Student: My starting design is an antibody Fv against a bacterial short subunit dehydrogenase, with residues numbered sequentially along each chain. How does it sit?

Target: MNRLNEKVALVMGAGRGIGRATAKLFASEGAKVAVLSRTQTQIDAVVSEIAAAGGTAIGIRCDISEAEQILSAVDKVVTTWGAIDILVNNALDSSVVFSTVGLLPVSMTPC

Starting design: VH: EVQLVESGGGLVKPGGSLKLSCAASGFTFDSYHMSWVRQTPEKRLEWVAMIWDDGDQTYYPDSVKGRFTISRDNAKNTLYLQMSSLRSEDTAMYYCARNLYSHGYDYWGQGTLVTVSS VL: DIQMTQSPASQSASLGESVTITCLASQTKIGLPAWYQQKPGKSPQLLIYAASNLGDGVPSRFSGSGSGTKFSFKISSLQAEDFVSYYCQQRYGASVTFGGGTKLEIK

Folding the sequences together gives this model.
Amino acid sequence: MNRLNEKVALVMGAGRGIGRATAKLFASEGAKVAVLSRTQTQIDAVVSEIAAAGGTAIGIRCDISEAEQILSAVDKVVTTWGAIDILVNNALDSSVVFSTVGLLPVSMTPC
Amino acid sequence: EVQLVESGGGLVKPGGSLKLSCAASGFTFDSYHMSWVRQTPEKRLEWVAMIWDDGDQTYYPDSVKGRFTISRDNAKNTLYLQMSSLRSEDTAMYYCARNLYSHGYDYWGQGTLVTVSS
Amino acid sequence: DIQMTQSPASQSASLGESVTITCLASQTKIGLPAWYQQKPGKSPQLLIYAASNLGDGVPSRFSGSGSGTKFSFKISSLQAEDFVSYYCQQRYGASVTFGGGTKLEIK
Repeated sequence: MNRLNEKVALVMGAGRGIGRATAKLFASEGAKVAVLSRTQTQIDAVVSEIAAAGGTAIGIRCDISEAEQILSAVDKVVTTWGAIDILVNNALDSSVVFSTVGLLPVSMTPC
Repeated sequence: EVQLVESGGGLVKPGGSLKLSCAASGFTFDSYHMSWVRQTPEKRLEWVAMIWDDGDQTYYPDSVKGRFTISRDNAKNTLYLQMSSLRSEDTAMYYCARNLYSHGYDYWGQGTLVTVSS
Repeated sequence: DIQMTQSPASQSASLGESVTITCLASQTKIGLPAWYQQKPGKSPQLLIYAASNLGDGVPSRFSGSGSGTKFSFKISSLQAEDFVSYYCQQRYGASVTFGGGTKLEIK
């Protein structure tokens, strides 16, 4: 079932654990998934797993404790796919993410 | 303070080439996407190129695609625009602009004039 | 490409009056617009981003609103320095388009 067909999702902390599982699940439901993590090798692995399963993903190295990196990553997703429909925050310190996302021209759809 | 200083403009004949530079200071240059925006003699503003903060991706409108190349040297805090196959409609003031991410451009240089004329 | 139709192209007004400038987008799927001021001989300066947020240091007499295809920019209580040019701008994906501009002239 393609419950997220053509939706654009940005998943923070997506290099491992719950974030990785979320990114893979969203891609399996038809979403275009941006995989954000501090660790490039983890990002590359998740993107490859999604691609091998027939999904669509891009990887973005991002330290979510740095507001400027969050803003840059969001802009990269917007330049690639036009908008963001879903934002998944799997970070321990979400205060930077909330203040940063509030300044962005994005569309957010709960799943 | 954030400063963007363009240079390299001038008079060029149609079909010619020109390379613009933009020296950036007062901010962490490699944390920002950068763009070139031009203003025509009719005062119309037109976006002409964008490059990601790491230089990995570049974007152009159809009007300049294949003729203009944006690039950056993050070690020198410098943005470039290589223009080729220039046309009279490319005559404009060319601005270096810092992307406020998805929100537009929060800092602009003072511009460098490019005149394409026979 | 998305077109941004900005109106009016010029507007006369007196000090202390309020004016409204509009931009119409050619489609509904656009990023929320920015608004710029440009003084003669100077580069544009960001006033409003994401339709309604004031840029840093921008006086509160400037405001923006709108949704869908119609966006408005308002200057309340016009000051002498406000009689300059204004532009809207949208972005969707990598594509950026500007409105044609509005020149505000003192009556």

Tutor: Every structure and binding effect here is a computed prediction rather than a measurement. The Fv lies across a target helix. Heavy-chain H33 and S102 hydrogen-bond to target D75, which also forms a salt bridge with light-chain R91. Heavy-chain D53 and D54 pair with target K76, while heavy-chain M50, W52 and Y59 surround target T79. In CDR-H3, Y101 rests against target L71 and S72, and H103 reaches target L103 through P105.

Student: What happens with heavy-chain M50N and Y101I plus light-chain R91H and G93H?

Tutor: Computed binding goes down, and the mutant has no reliable placement. Mostly uncharged histidine is probably a poor replacement for the arginine pairing with target D75, but any of these substitutions could contribute.

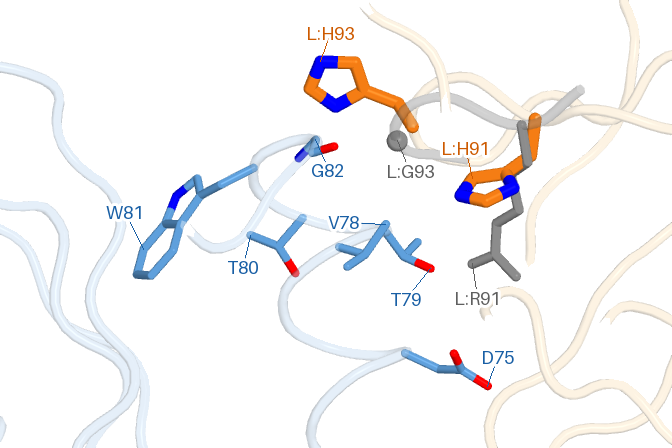
Light-chain G93H and R91H near target D75 and V78 through G82, with old side chains gray, new ones orange and target residues blue. Only one of the repeated predictions is pictured each time, with dashes for its possible hydrogen bonds; only those that persist from model to model count as bonds in the text.

Student: And light-chain Y49D?

Tutor: It is predicted to be neutral. This framework tyrosine leans on target L103. Aspartate gives up that contact, as does heavy-chain H103, suggesting that L103 contributes little. The starting design stays.

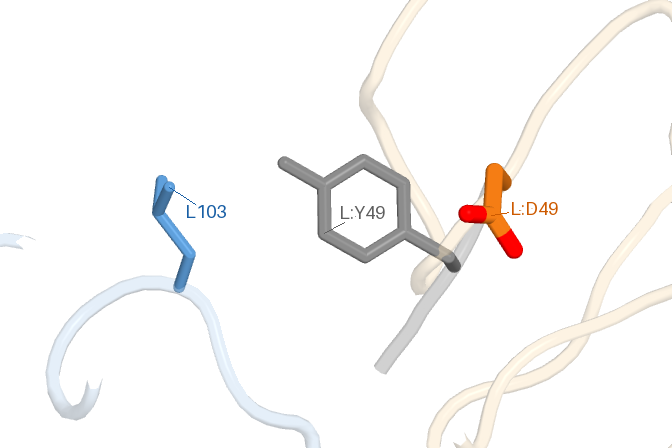
Light-chain Y49D beside target L103.

Student: What about heavy-chain Y59N and Y101W with light-chain G93Y and A94G?

Tutor: Computed binding hardly moves, so none is kept. Tryptophan adds target E68 and D75 to the old tyrosine's contacts, and light-chain Y93 reaches target W81 and G82. However, heavy-chain N59 and light-chain G94 let go of target T79, so gains and losses may cancel.

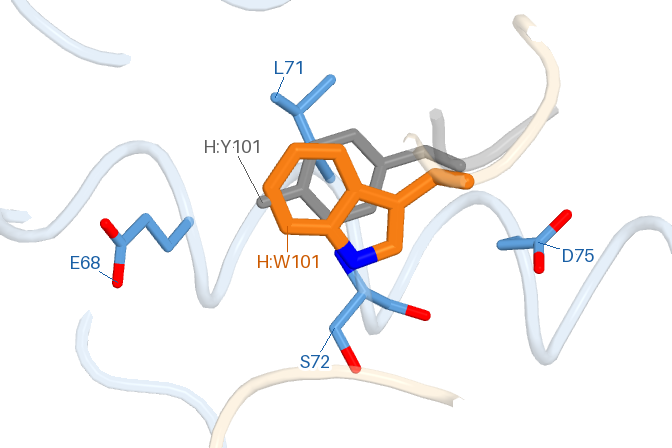
Heavy-chain Y101W with target E68, L71, S72 and D75.

Student: Suppose we combine heavy-chain W52F and Y101D with light-chain Y49I and R91Y?

Tutor: That is predicted to impair binding, and the docking becomes uncertain. Tyrosine cannot keep the salt bridge to target D75, and the new aspartate would sit near acidic E68 and D75. Both are plausible costs, though neither is isolated.

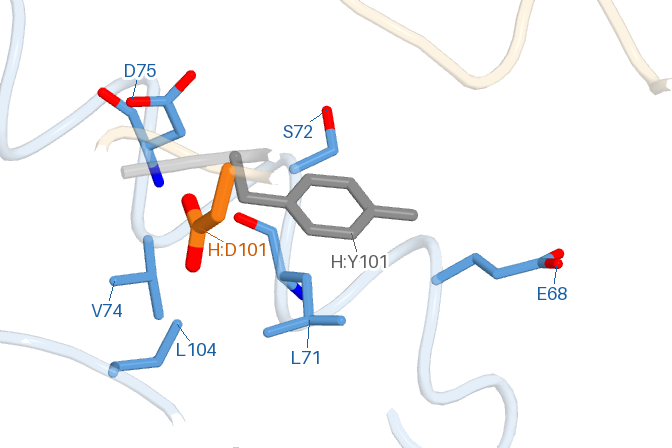
Heavy-chain Y101D, laid onto the earlier pose, near target E68, L71, S72 and D75.

Student: How do heavy-chain D53W, Y101F and H103V fare with light-chain G93W?

Tutor: They give a predicted loss, with no trustworthy arrangement to inspect. The new hydrophobic side chains cannot reproduce heavy-chain D53's bonds to target S72 and K76, or H103's hydrogen bond to the target backbone, which may contribute.

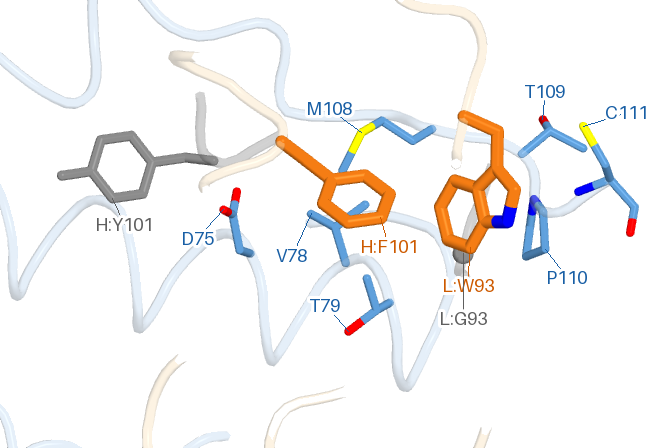
Heavy-chain Y101F and light-chain G93W with target D75, V78, T79 and M108 through C111.

Student: And heavy-chain W52I, D54L and Y101R with light-chain Y49P?

Tutor: These are predicted to destabilize the complex, and its geometry is unresolved. Target K76 would lose both an aromatic neighbour and an acidic partner, while proline could distort the framework. The causes cannot be separated.

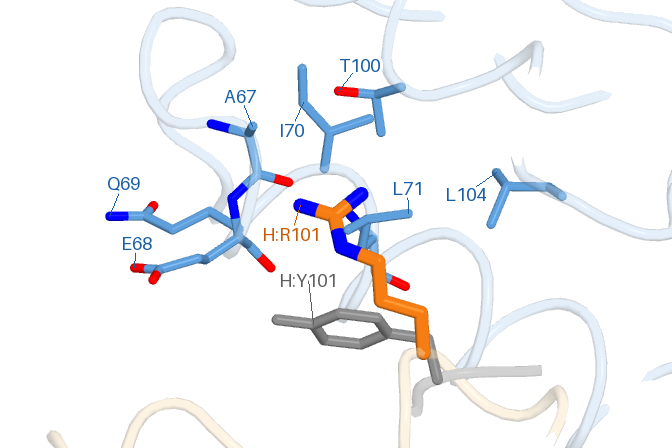
Heavy-chain Y101R, laid onto the earlier pose, near target A67 through L71.

Student: What does heavy-chain Q57G do?

Tutor: It is predicted to improve binding and becomes the running best. The contacts don't explain why: neither residue holds onto the target, and heavy-chain H103 even stops resting against target L103. Glycine might let CDR-H2 adopt a more comfortable shape.

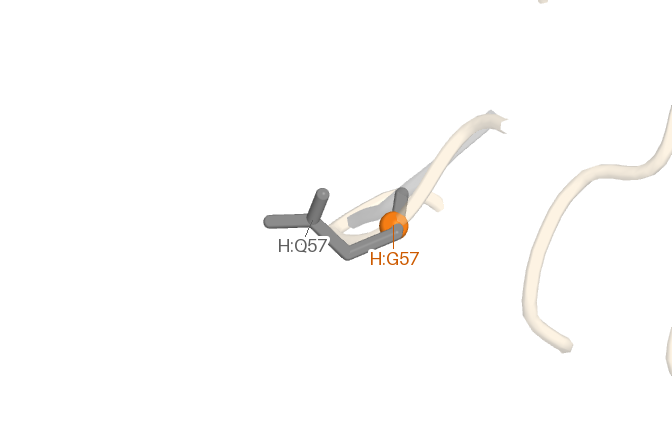
Heavy-chain Q57G, with no target residue close enough to draw.

Student: What about heavy-chain S31N?

Tutor: It is predicted to be deleterious and is dropped. Serine only grazes target E68, whereas asparagine hydrogen-bonds to it, as does neighbouring heavy-chain Y32. Those contacts don't account for the loss; added hydrogen bonds do not guarantee a gain.

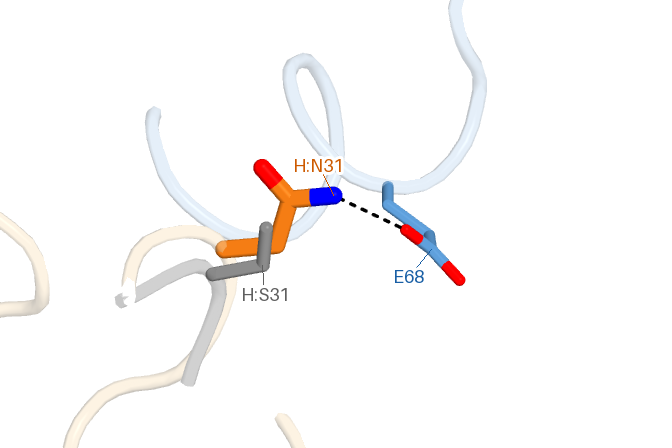
Heavy-chain S31N beside target E68.

Student: Suppose we try heavy-chain H33N, M50Q and Y101M with light-chain K29Q?

Tutor: Computed binding goes down sharply, and no dependable binding mode emerges. Heavy-chain H33 normally bonds to the backbone of target S72 and lies against D75 and K76. Disturbing that central spot could be costly, but heavy-chain M50 and Y101 also contact the helix.

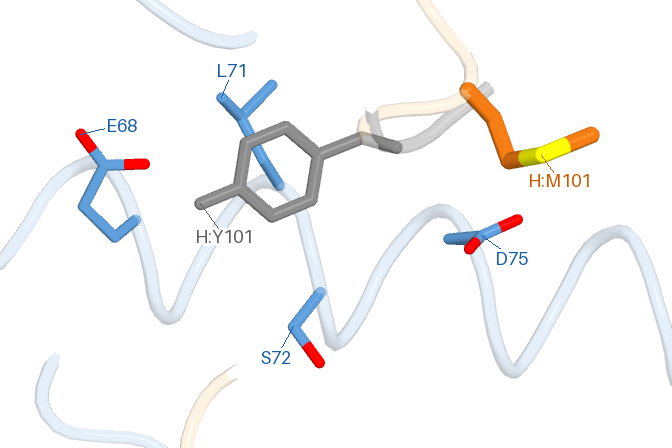
Heavy-chain Y101M with target E68, L71, S72 and D75.

Student: And light-chain Y92S?

Tutor: Predicted binding is essentially unchanged. Serine loses the ring's contact with target G82, so that contact looks dispensable. The running best keeps its tyrosine.

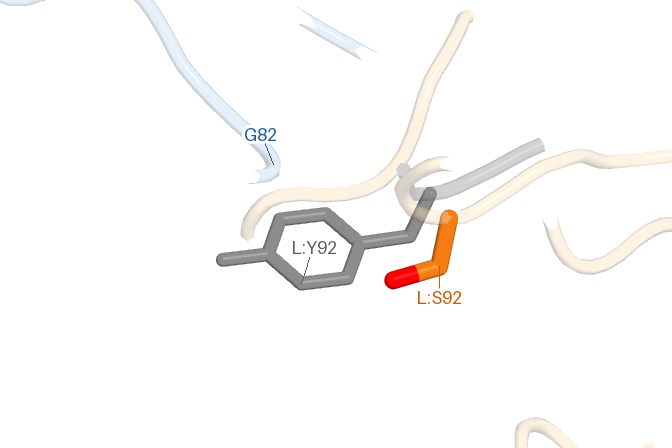
Light-chain Y92S beside target G82.

Student: How does light-chain I30K fare?

Tutor: It brings a predicted gain and is carried forward. Isoleucine makes no lasting target contact, while the long, positively charged lysine forms a salt bridge with target D85. That new pairing is the likely reason.

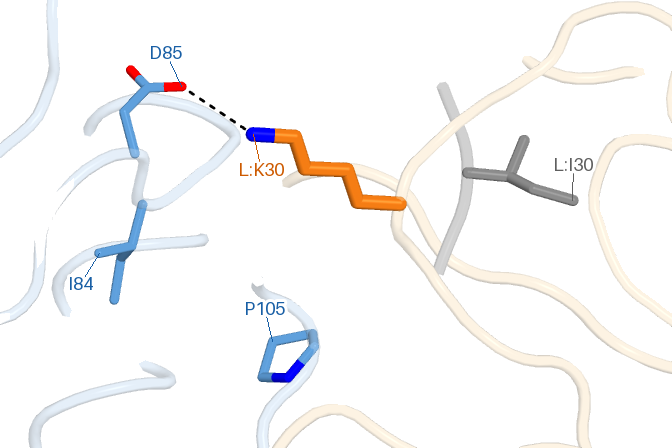
Light-chain I30K near target I84, D85 and P105, with the old binder laid onto the new pose.

Student: What happens with heavy-chain Y101A?

Tutor: It is predicted to impair binding, so tyrosine stays. The ring now covers target E68 and L71, and alanine retains only L71. Heavy-chain H103 gains contact with target L104, apparently too little to compensate in this setting.

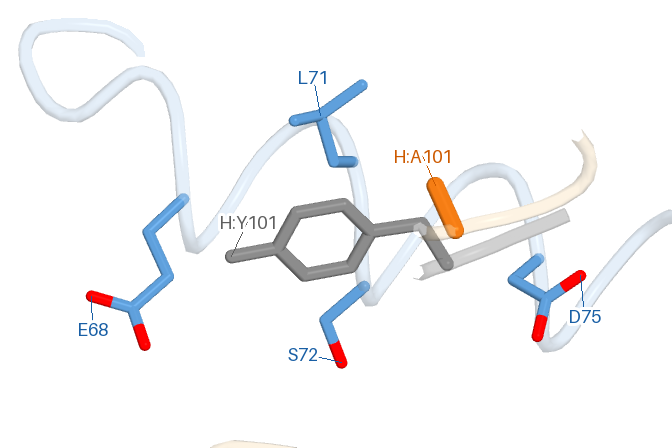
Heavy-chain Y101A with target E68, L71, S72 and D75.

Student: What about heavy-chain N99T with light-chain K30G, Y49I and A94V?

Tutor: The predicted loss is large, and the Fv's position becomes doubtful. Glycine cannot pair with target D85, and valine might crowd target T79, which light-chain A94 already touches. Heavy-chain N99 only brushes target D75 but could support its own loop. No single cause stands out.

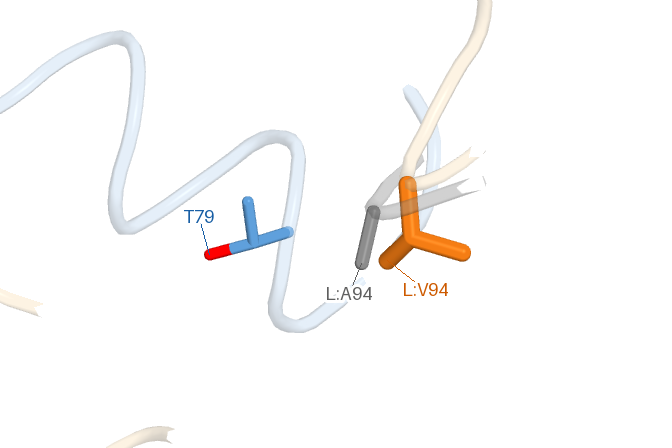
Light-chain A94V beside target T79.

Student: And heavy-chain W52F alone?

Tutor: Computed binding goes down, and it is not kept. Phenylalanine still lies against target K76 and T79 but lacks tryptophan's hydrogen-bonding NH. Heavy-chain Y59 and light-chain A94 also lose interactions with T79. Light-chain R91 gains a hydrogen bond there, evidently without making up the difference.

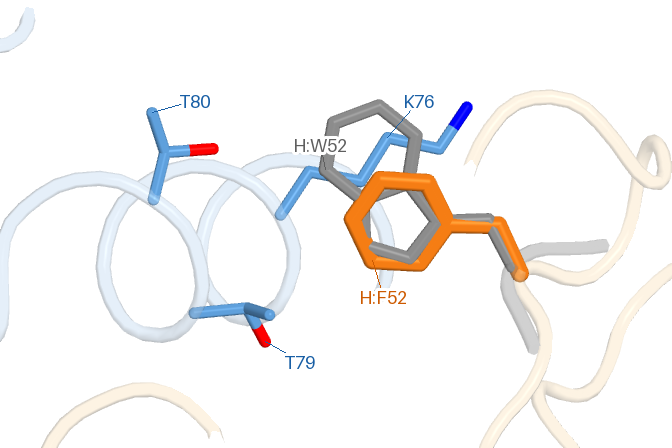
Heavy-chain W52F with target K76, T79 and T80.

Student: Suppose heavy-chain W52F and S102L come with light-chain G31I and G93R?

Tutor: Together they are predicted to stabilize the complex, and all join the running best. Where serine and glycine offered little, heavy-chain L102 meets target D75 and V78, and light-chain I31 also meets V78, a natural hydrophobic partner. Light-chain R93 stretches along target T79, W81 and G82 and hydrogen-bonds to the T80 backbone. Heavy-chain F52 again lacks its bond to T79, so the others probably outweigh that cost, though none can be credited individually.

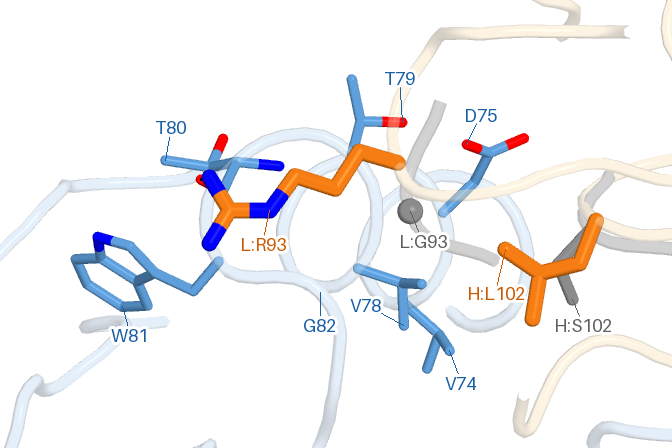
Light-chain G93R and heavy-chain S102L with target V74, D75 and V78 through G82.

Student: How do heavy-chain S31N, D53N, D56S and Y101A fare?

Tutor: The set is predicted to be beneficial and becomes the running best. Heavy-chain N31 now hydrogen-bonds to target E68 and Q69, and through its backbone to S72. Heavy-chain N53 gives up the bonds to target S72 and K76, but S56 gains one to K76. Heavy-chain A101 keeps only target L71, and light-chain K30 loses its salt bridge. S31N and Y101A were each predicted losses alone, so context matters; perhaps removing the ring lets CDR-H1 settle closer.

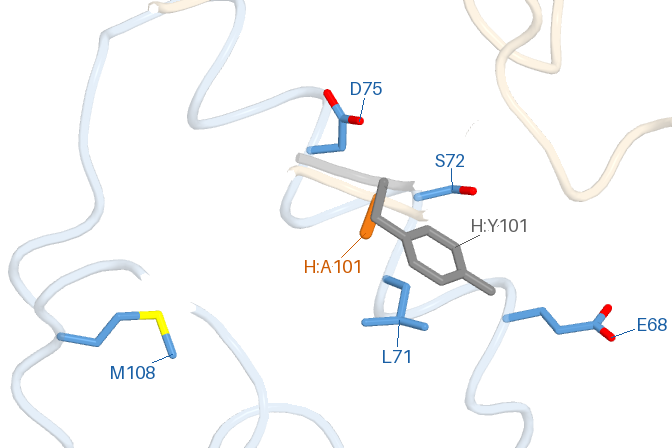
Heavy-chain Y101A with target E68, L71, S72, D75 and M108.

Student: And heavy-chain A101Y and L102N with light-chain L32M and R93A?

Tutor: Computed binding goes down steeply, so none is kept. Heavy-chain N102 only skims target D75 and V78, and light-chain A93 surrenders arginine's packing and its bond to the target T80 backbone. The restored tyrosine touches just target L71, heavy-chain N31 loses its bond to Q69, and light-chain M32 still meets P105. Reduced coverage from V78 to G82 is a likely contributor.

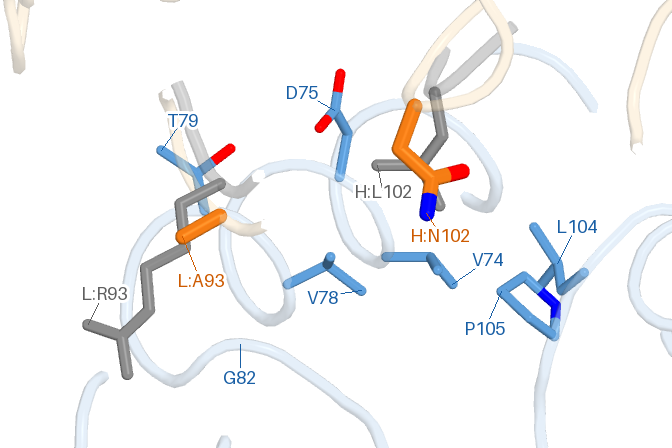
Heavy-chain L102N and light-chain R93A with target D75, V78, T79, G82, L104 and P105.

Student: Which design comes out best overall?

Tutor: The one with heavy-chain S31N, W52F, D53N, D56S, Q57G, Y101A and S102L, plus light-chain I30K, G31I and G93R. Its predicted binding is far better than the start's, and its interface is modelled with confidence.

Final design: VH: EVQLVESGGGLVKPGGSLKLSCAASGFTFDNYHMSWVRQTPEKRLEWVAMIFNDGSGTYYPDSVKGRFTISRDNAKNTLYLQMSSLRSEDTAMYYCARNLALHGYDYWGQGTLVTVSS VL: DIQMTQSPASQSASLGESVTITCLASQTKKILPAWYQQKPGKSPQLLIYAASNLGDGVPSRFSGSGSGTKFSFKISSLQAEDFVSYYCQQRYRASVTFGGGTKLEIK

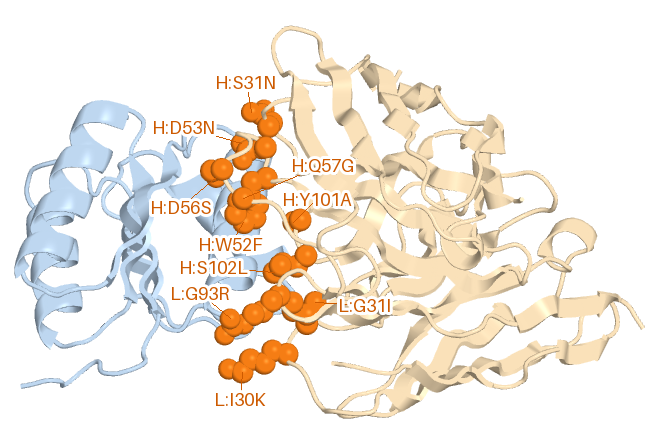
The whole final complex, with the target pale blue, the binder pale orange and side chains that differ from the start as orange spheres.

Student: So what does this target want from a binder?

Tutor: The predictions favor covering the target helix from E68 to W81 with matching chemistry. Target D75 suits positively charged light-chain R91, with heavy-chain H33 alongside. Target K76 suits acidic and polar partners, heavy-chain D54 and S56, with an aromatic ring at heavy-chain 52. Hydrophobic heavy-chain L102 and light-chain I31 cover target V78. At the ends, heavy-chain N31 and Y32 hydrogen-bond around target E68, and the long light-chain R93 reaches the target T80 backbone. Several of these preferences rest on combined substitutions.

Light-chain Y49 and Y92 appear to matter little. The predictions argue against mutants that replace heavy-chain H33 or light-chain R91, or that strip back heavy-chain L102 and light-chain R93 together. They also caution against making heavy-chain S31N, W52F or Y101A alone, since each appears in a predicted gain only alongside other substitutions.